# A helical minibinder for a DUF4286 family protein

The starting design is a 67-residue helical minibinder, modelled against a DUF4286 family protein from a Chloroflexota bacterium. All structures and binding effects described here are predictions, with no measurements behind them.

Target sequence: MAEQTRPRGKYWCIVRVDFTEPGLEEEFNDWYTNEHIPELLRRPGIYHAWRLSVEPAIASIGESGPKYLAVWEIEDPSAFDTEAFKRPPKWGGRWQPYIANWTRVFYRVQANVERPEDA

Starting design: SRLVSPADEAIARDPGATFNEKREVLRRGYERLLALKEETGDPKNPEVLDLERQYEELLSYVPDTSV

Folding the sequences together gives this model.
Amino acid sequence: MAEQTRPRGKYWCIVRVDFTEPGLEEEFNDWYTNEHIPELLRRPGIYHAWRLSVEPAIASIGESGPKYLAVWEIEDPSAFDTEAFKRPPKWGGRWQPYIANWTRVFYRVQANVERPEDA
Amino acid sequence: SRLVSPADEAIARDPGATFNEKREVLRRGYERLLALKEETGDPKNPEVLDLERQYEELLSYVPDTSV
């Protein structure tokens, strides 16, 4: 039996962005992964994160959208209503000028199915 | 002094403006702030501090793109 239980979020928040300043892009990605994600995962109701980029070697069908995609697995959208999110974002004051085509969509988790360990 | 023109401030405050339109205002303001910091070489210069305050106000009109 699974004796390890991790919180499972009822929502995934999908954030997509382009980054418009190539000379800062590697630093932005390093900051996102090494500082931003760990900081947010310490906050209540934010359980897991994925950071993805579009695979250029594989042709998209339909609109590919922005280059970067972050997944935030959260308890519910109120996870982003804390006092820290109500102030101007100090983390992104340097980056906000270079973030374009930002979208955010909340998806309610319909199913979460894992590969069986004995498969 | 003003970080951005009154027309730019109106764009940033306009709920009907697109994200990219507001971002362009932020870029213009941020780059002016960086230029002043480089010119003065003093992070405690009163004009630098005032423009930083204005930049933080502009940020408040834009969604938090971290989430």

Helix 2 of the binder presents F19, N20, R23, L26, R27 and Y30 to the target's stretch from R94 to W102, where a helix gives way to a loop. Y55 and L59 of helix 3 rest against the target's G93. The binder's tail, P63 to V67, runs past the target's Q96 and W102 and ends among F80, F85 and R104.

Each mutant is built on, and compared with, the best design so far, called the template.

## Helix 2 and the tail

The first mutant, R23T, is predicted to improve binding. The arginine lies along the target's P97 to A100 and hydrogen-bonds to the backbone of P97 and I99, whereas threonine touches only P97. Its neighbors gain, however: the binder's N20 meets the target's A100, and R27 reaches the target's Y98 and forms a salt bridge with its E21. A shorter, neutral side chain may let the helix settle better. R23T becomes the template.

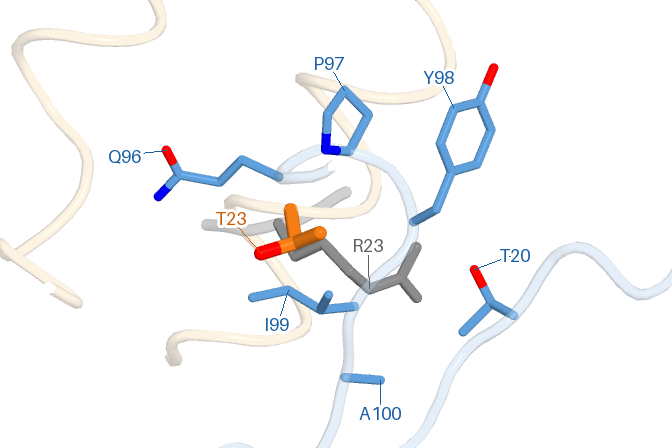
R23T beside the target's Q96 to A100, with the old side chain in gray, the new one in orange and target residues in blue. Here and below, any dashes link polar atoms that lie close in one sampled model; the discussion ignores those that don't recur across predictions.

F19S/D64V is computed to be unfavorable. The phenylalanine covers the target's I99, A100 and W102, and serine holds none of them. Position 64 only grazes the target with either side chain, and the binder's V67 adds a backbone hydrogen bond to the target's Y32. Uncovering a hydrophobic patch is the likelier cost, though the two replacements are not tested apart.

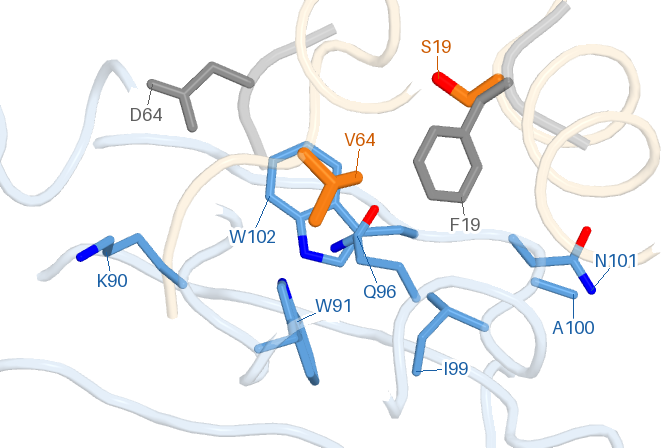
F19S and D64V with the target's K90, W91, Q96 and I99 to W102.

With S60A/S66H, predicted binding is essentially unchanged. Neither serine has a lasting hold on the target in this template. Alanine on helix 3 has none either, while histidine in the tail leans on the target's F85 and K90, and the binder's T23 slips off the target's P97. The added ring brings no net gain, so the template stays.

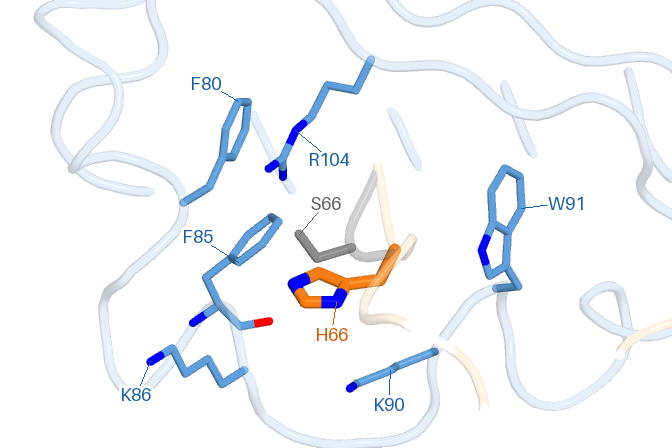
S66H with the target's F80, F85, K86, K90, W91 and R104.

R27K is also computed to be about neutral. Lysine still lies against the target's P97 and Y98, but gives up the arginine's hydrogen bond to T20 and salt bridge to E21. This suggests that the aliphatic stem matters more here than the polar links at the exposed tip. Arginine is retained.

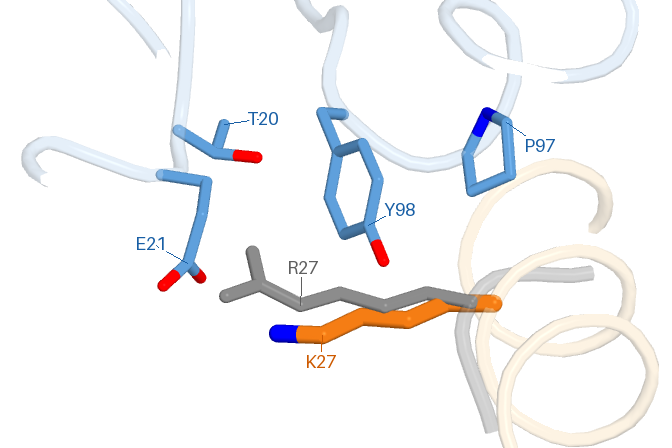
R27K with the target's T20, E21, P97 and Y98.

Y30F is predicted to impair binding. Tyrosine on helix 2 spans the target's R94, P97 and Y98. Without the hydroxyl, the ring keeps P97 and Y98 but loses R94, and the binder's T23 leaves the target's P97. The tyrosine's extra reach and polar tip probably suit the neighboring arginine.

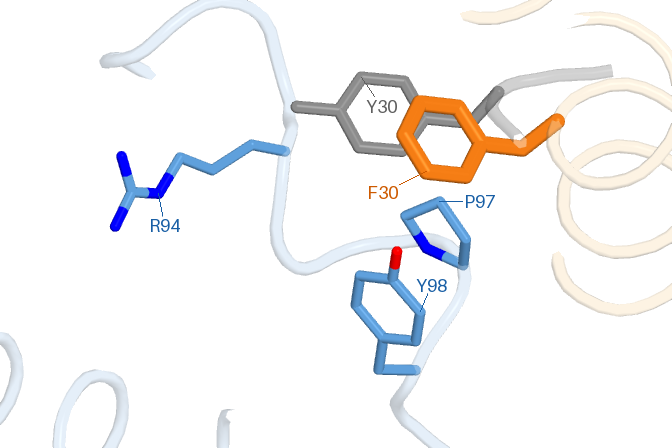
Y30F with the target's R94, P97 and Y98.

At the C-terminus, V67I makes little difference to predicted binding. Valine sits against the target's F80 and F85, and isoleucine extends to V15, L40 and R104 as well. This largely hydrophobic pocket evidently has room for another carbon without rewarding it, and valine stays.

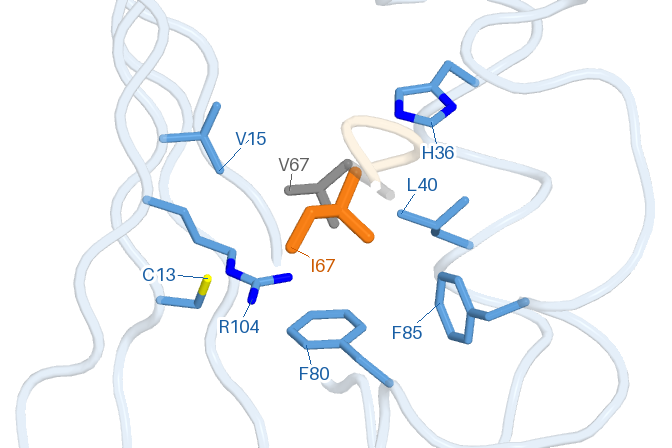
V67I among the target's V15, L40, F80, F85 and R104.

## The margins of the helices and tail

E31R is computed to be unfavorable. The glutamate on helix 2 just brushes the target's Y98, and arginine makes no persistent contact, although the binder's T65 picks up the target's W91. So small a change in contacts explains little. Perhaps the acid is useful as an acceptor for the tyrosine's hydroxyl, a role arginine cannot fill.

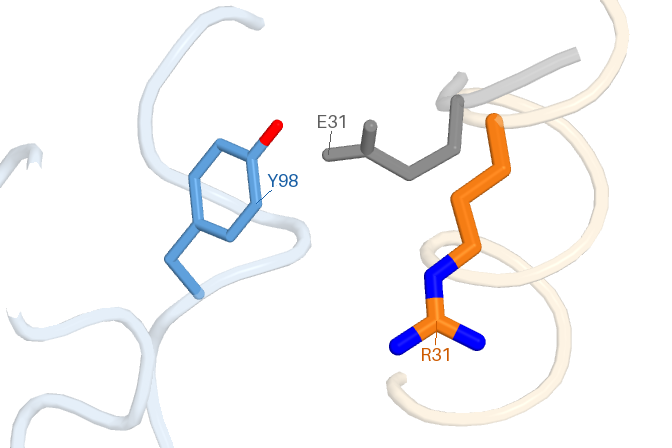
E31R near the target's Y98.

D64F leaves predicted binding about where it was. The tail's aspartate skims the target's F85 and W102, whereas phenylalanine lies on P88 and P89, and the binder's V67 gains contacts with the target's Y32 and H36. Meanwhile helix 2 loses its contact from F19 to A100, its contact from T23 to P97 and the salt bridge from R27 to the target's E21. Gains at the tail seem to be offset along the helix, and the replacement is not kept.

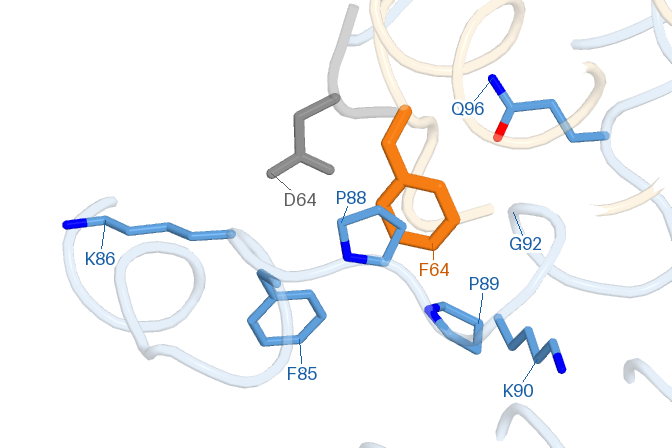
D64F with the target's F85, P88, P89 and K90.

Y55K is predicted to impair binding severely, and the binder can no longer be placed reliably on the target. In the template this tyrosine is only in glancing contact with the target's P97, which hardly accounts for the effect. The ring may help brace helix 3 against the binding helix in a way that a flexible, charged lysine cannot.

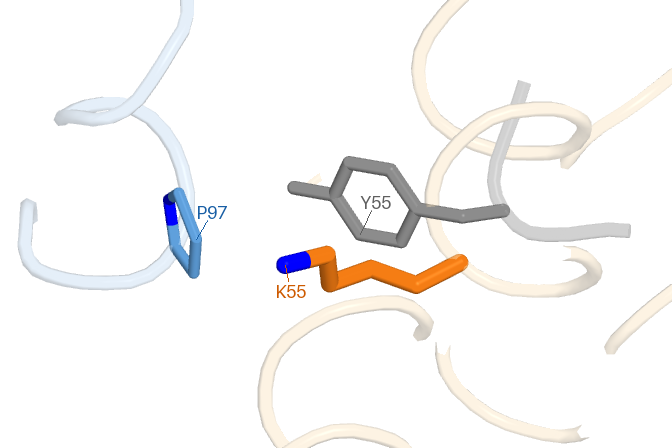
Y55K near the target's P97.

For N20S/L34M, the computed effect is unfavorable. Asparagine touches the target's A100 and hydrogen-bonds to both the backbone and side chain of N101. The mutant docks differently, with serine against the target's P77 and S78 and hydrogen-bonded to D81. The binder's L34 grazes the target's Y98, and methionine makes no regular contact. The amide may help fix the original register, but either replacement could contribute to the shift.

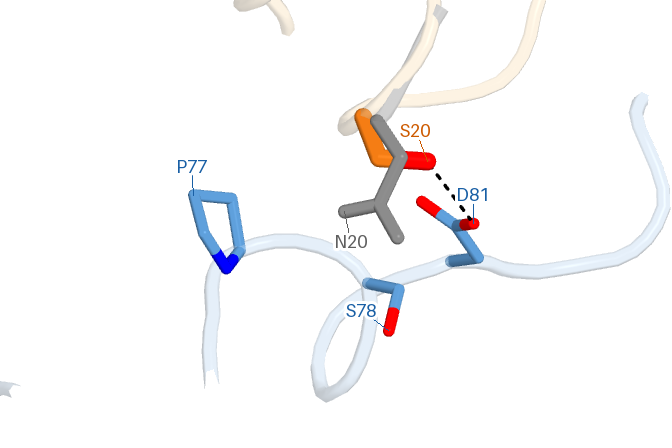
N20S with the target's P77, S78 and D81, the old binder laid onto the new pose.

L26I/Y30E is predicted to impair binding. Isoleucine sits more firmly than leucine on the target's Q96 and P97. Glutamate keeps P97 and hydrogen-bonds to Y98, but loses R94 despite its complementary charge. The binder's T23 gains a hydrogen bond to the target's Q96, while R27 lets go of the target's E21 and Y98. Losing R94 echoes Y30F, though this pair does not isolate the cause.

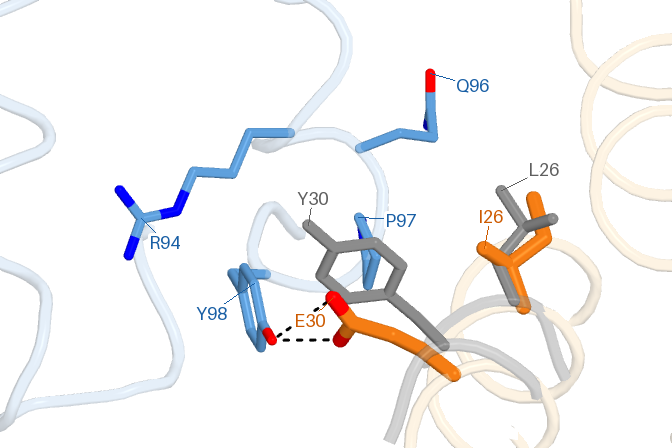
L26I and Y30E with the target's R94, Q96, P97 and Y98.

## Along the tail

E24K/S66T is computed to be favorable. Position 24 on helix 2 stays clear of the target with either charge. At 66, where serine has no stable contact, threonine meets the target's F85 and makes a backbone hydrogen bond to H36. The binder's T23 loses the target's P97. A β-branched residue may steady the extended tail, but the charge reversal could also help from a distance. Both replacements join R23T in the template.

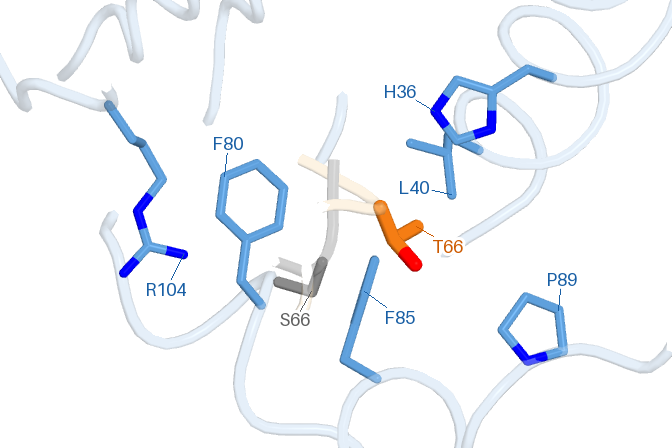
S66T with the target's H36, L40, F80, F85 and R104.

V62K is predicted to impair binding. Valine, at the base of the tail, only skims the target's Q96, and lysine hydrogen-bonds to it. The binder's T23 regains the target's P97, and V67 adds a backbone hydrogen bond to the target's H36. However, the binder's Y55, T65 and V67 come away from the target's G93, I99 and F85, respectively. The new polar contacts apparently fail to repay that lost packing.

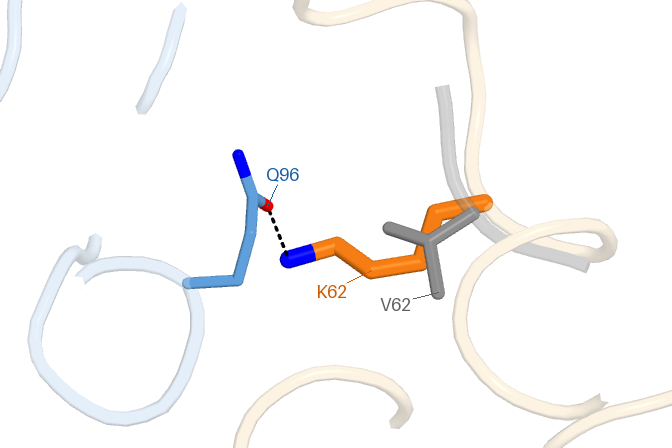
V62K beside the target's Q96.

The conservative replacement D64E is computed to be unfavorable too. Aspartate lightly touches the target's F85 and W102, and glutamate is just as loose against F85 and K90. Further along, the binder's T65 again loses the target's I99, and V67 its F85. Since the bulkier phenylalanine was tolerated, size alone is an unlikely cause. The longer acid may displace the tail without offering packing in return.

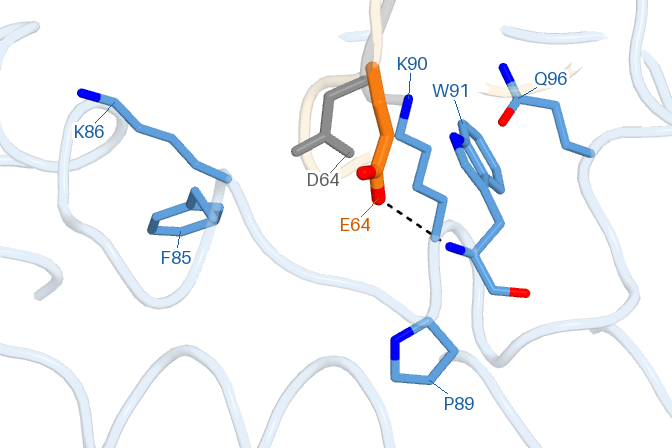
D64E with the target's F85, K86, P89, K90 and W91.

## Helix 2 over the target's Q96 to I99

With E31L, predicted binding is greatly impaired, and no trustworthy docked arrangement emerges. In the current template the glutamate hydrogen-bonds to the target's Y98, which leucine cannot do. Together with E31R, this points to a preference for an acceptor here, though that bond alone seems too little to explain so large a loss.

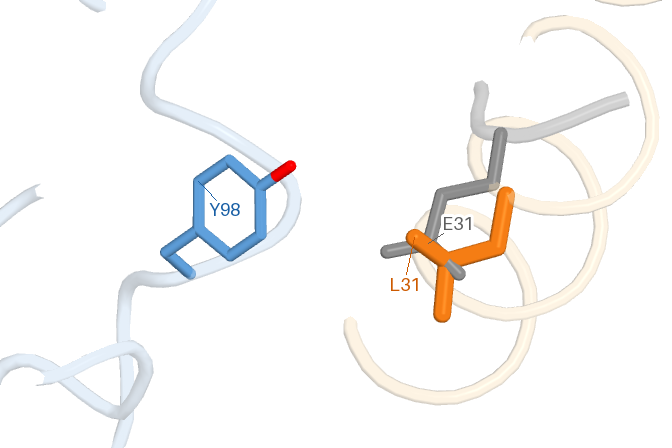
E31L near the target's Y98.

T23Q is predicted to improve binding. Threonine only brushes the target's Q96, P97 and I99, while glutamine hydrogen-bonds to the backbone of Q96 and I99 and to the Q96 side chain. The binder's R27 gains a hydrogen bond to the target's T20, and T65 a backbone hydrogen bond to Q96. The binder's Y55 releases the target's G93, and T66 its F85. Glutamine seems to recover the backbone bonding that arginine offered, without its length or charge. The replacement is kept.

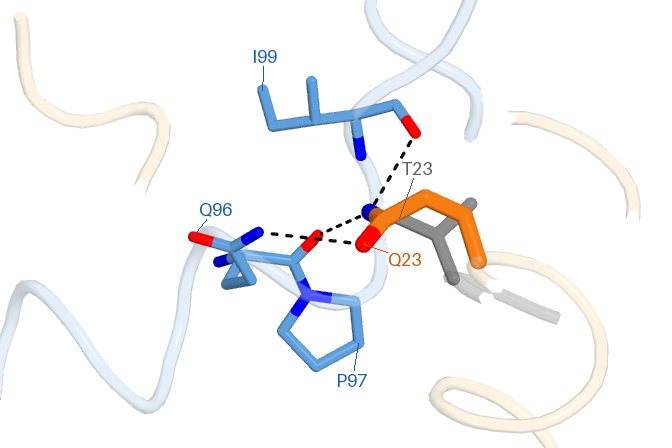
T23Q with the target's Q96, P97 and I99.

## The complete interface

The best design overall carries R23Q/E24K/S66T relative to the start. It is predicted to bind far better, with a confidently modelled interface.

Final design: SRLVSPADEAIARDPGATFNEKQKVLRRGYERLLALKEETGDPKNPEVLDLERQYEELLSYVPDTTV

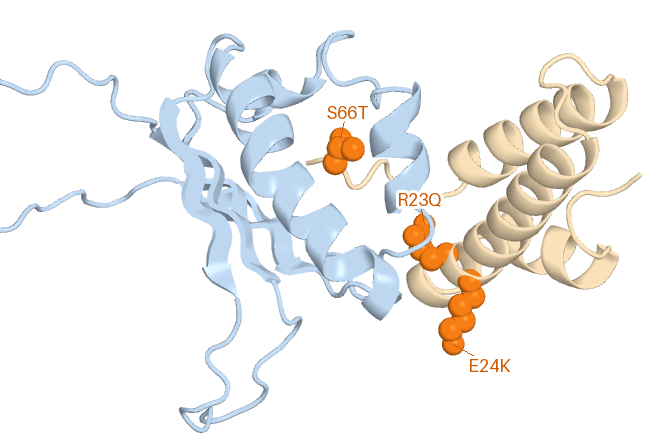
The whole final complex, with the target in pale blue, the binder in pale orange and side chains that differ from the start as orange spheres.

The predictions favor a helix laid along the target's R94 to W102. They favor a neutral side chain at binder position 23, with glutamine best of those tried, bonding to the target's Q96 and I99. Around it, the binder's F19 covers the target's I99, A100 and W102, N20 pairs with N101, and L26 rests on Q96 and P97, although the evidence for these comes from paired replacements. Position 27 takes arginine or lysine across the target's P97 and Y98, and position 30 prefers a tyrosine that reaches R94.

In the tail, the binder's P63 and T65 hold the target's Q96 and W102, D64 ends up in a salt bridge with R87, and T66 bonds through its backbone to H36. Valine or isoleucine at 67 suits the pocket at the target's F80 and F85.

The predictions argue against arginine or leucine in place of the binder's E31 and against lysine in place of Y55, even though neither residue is prominent in the final interface. They also disfavor lysine at 62 and glutamate at 64, both of which loosen the tail's packing. Extra bulk in the tail adds contacts without any computed gain in binding.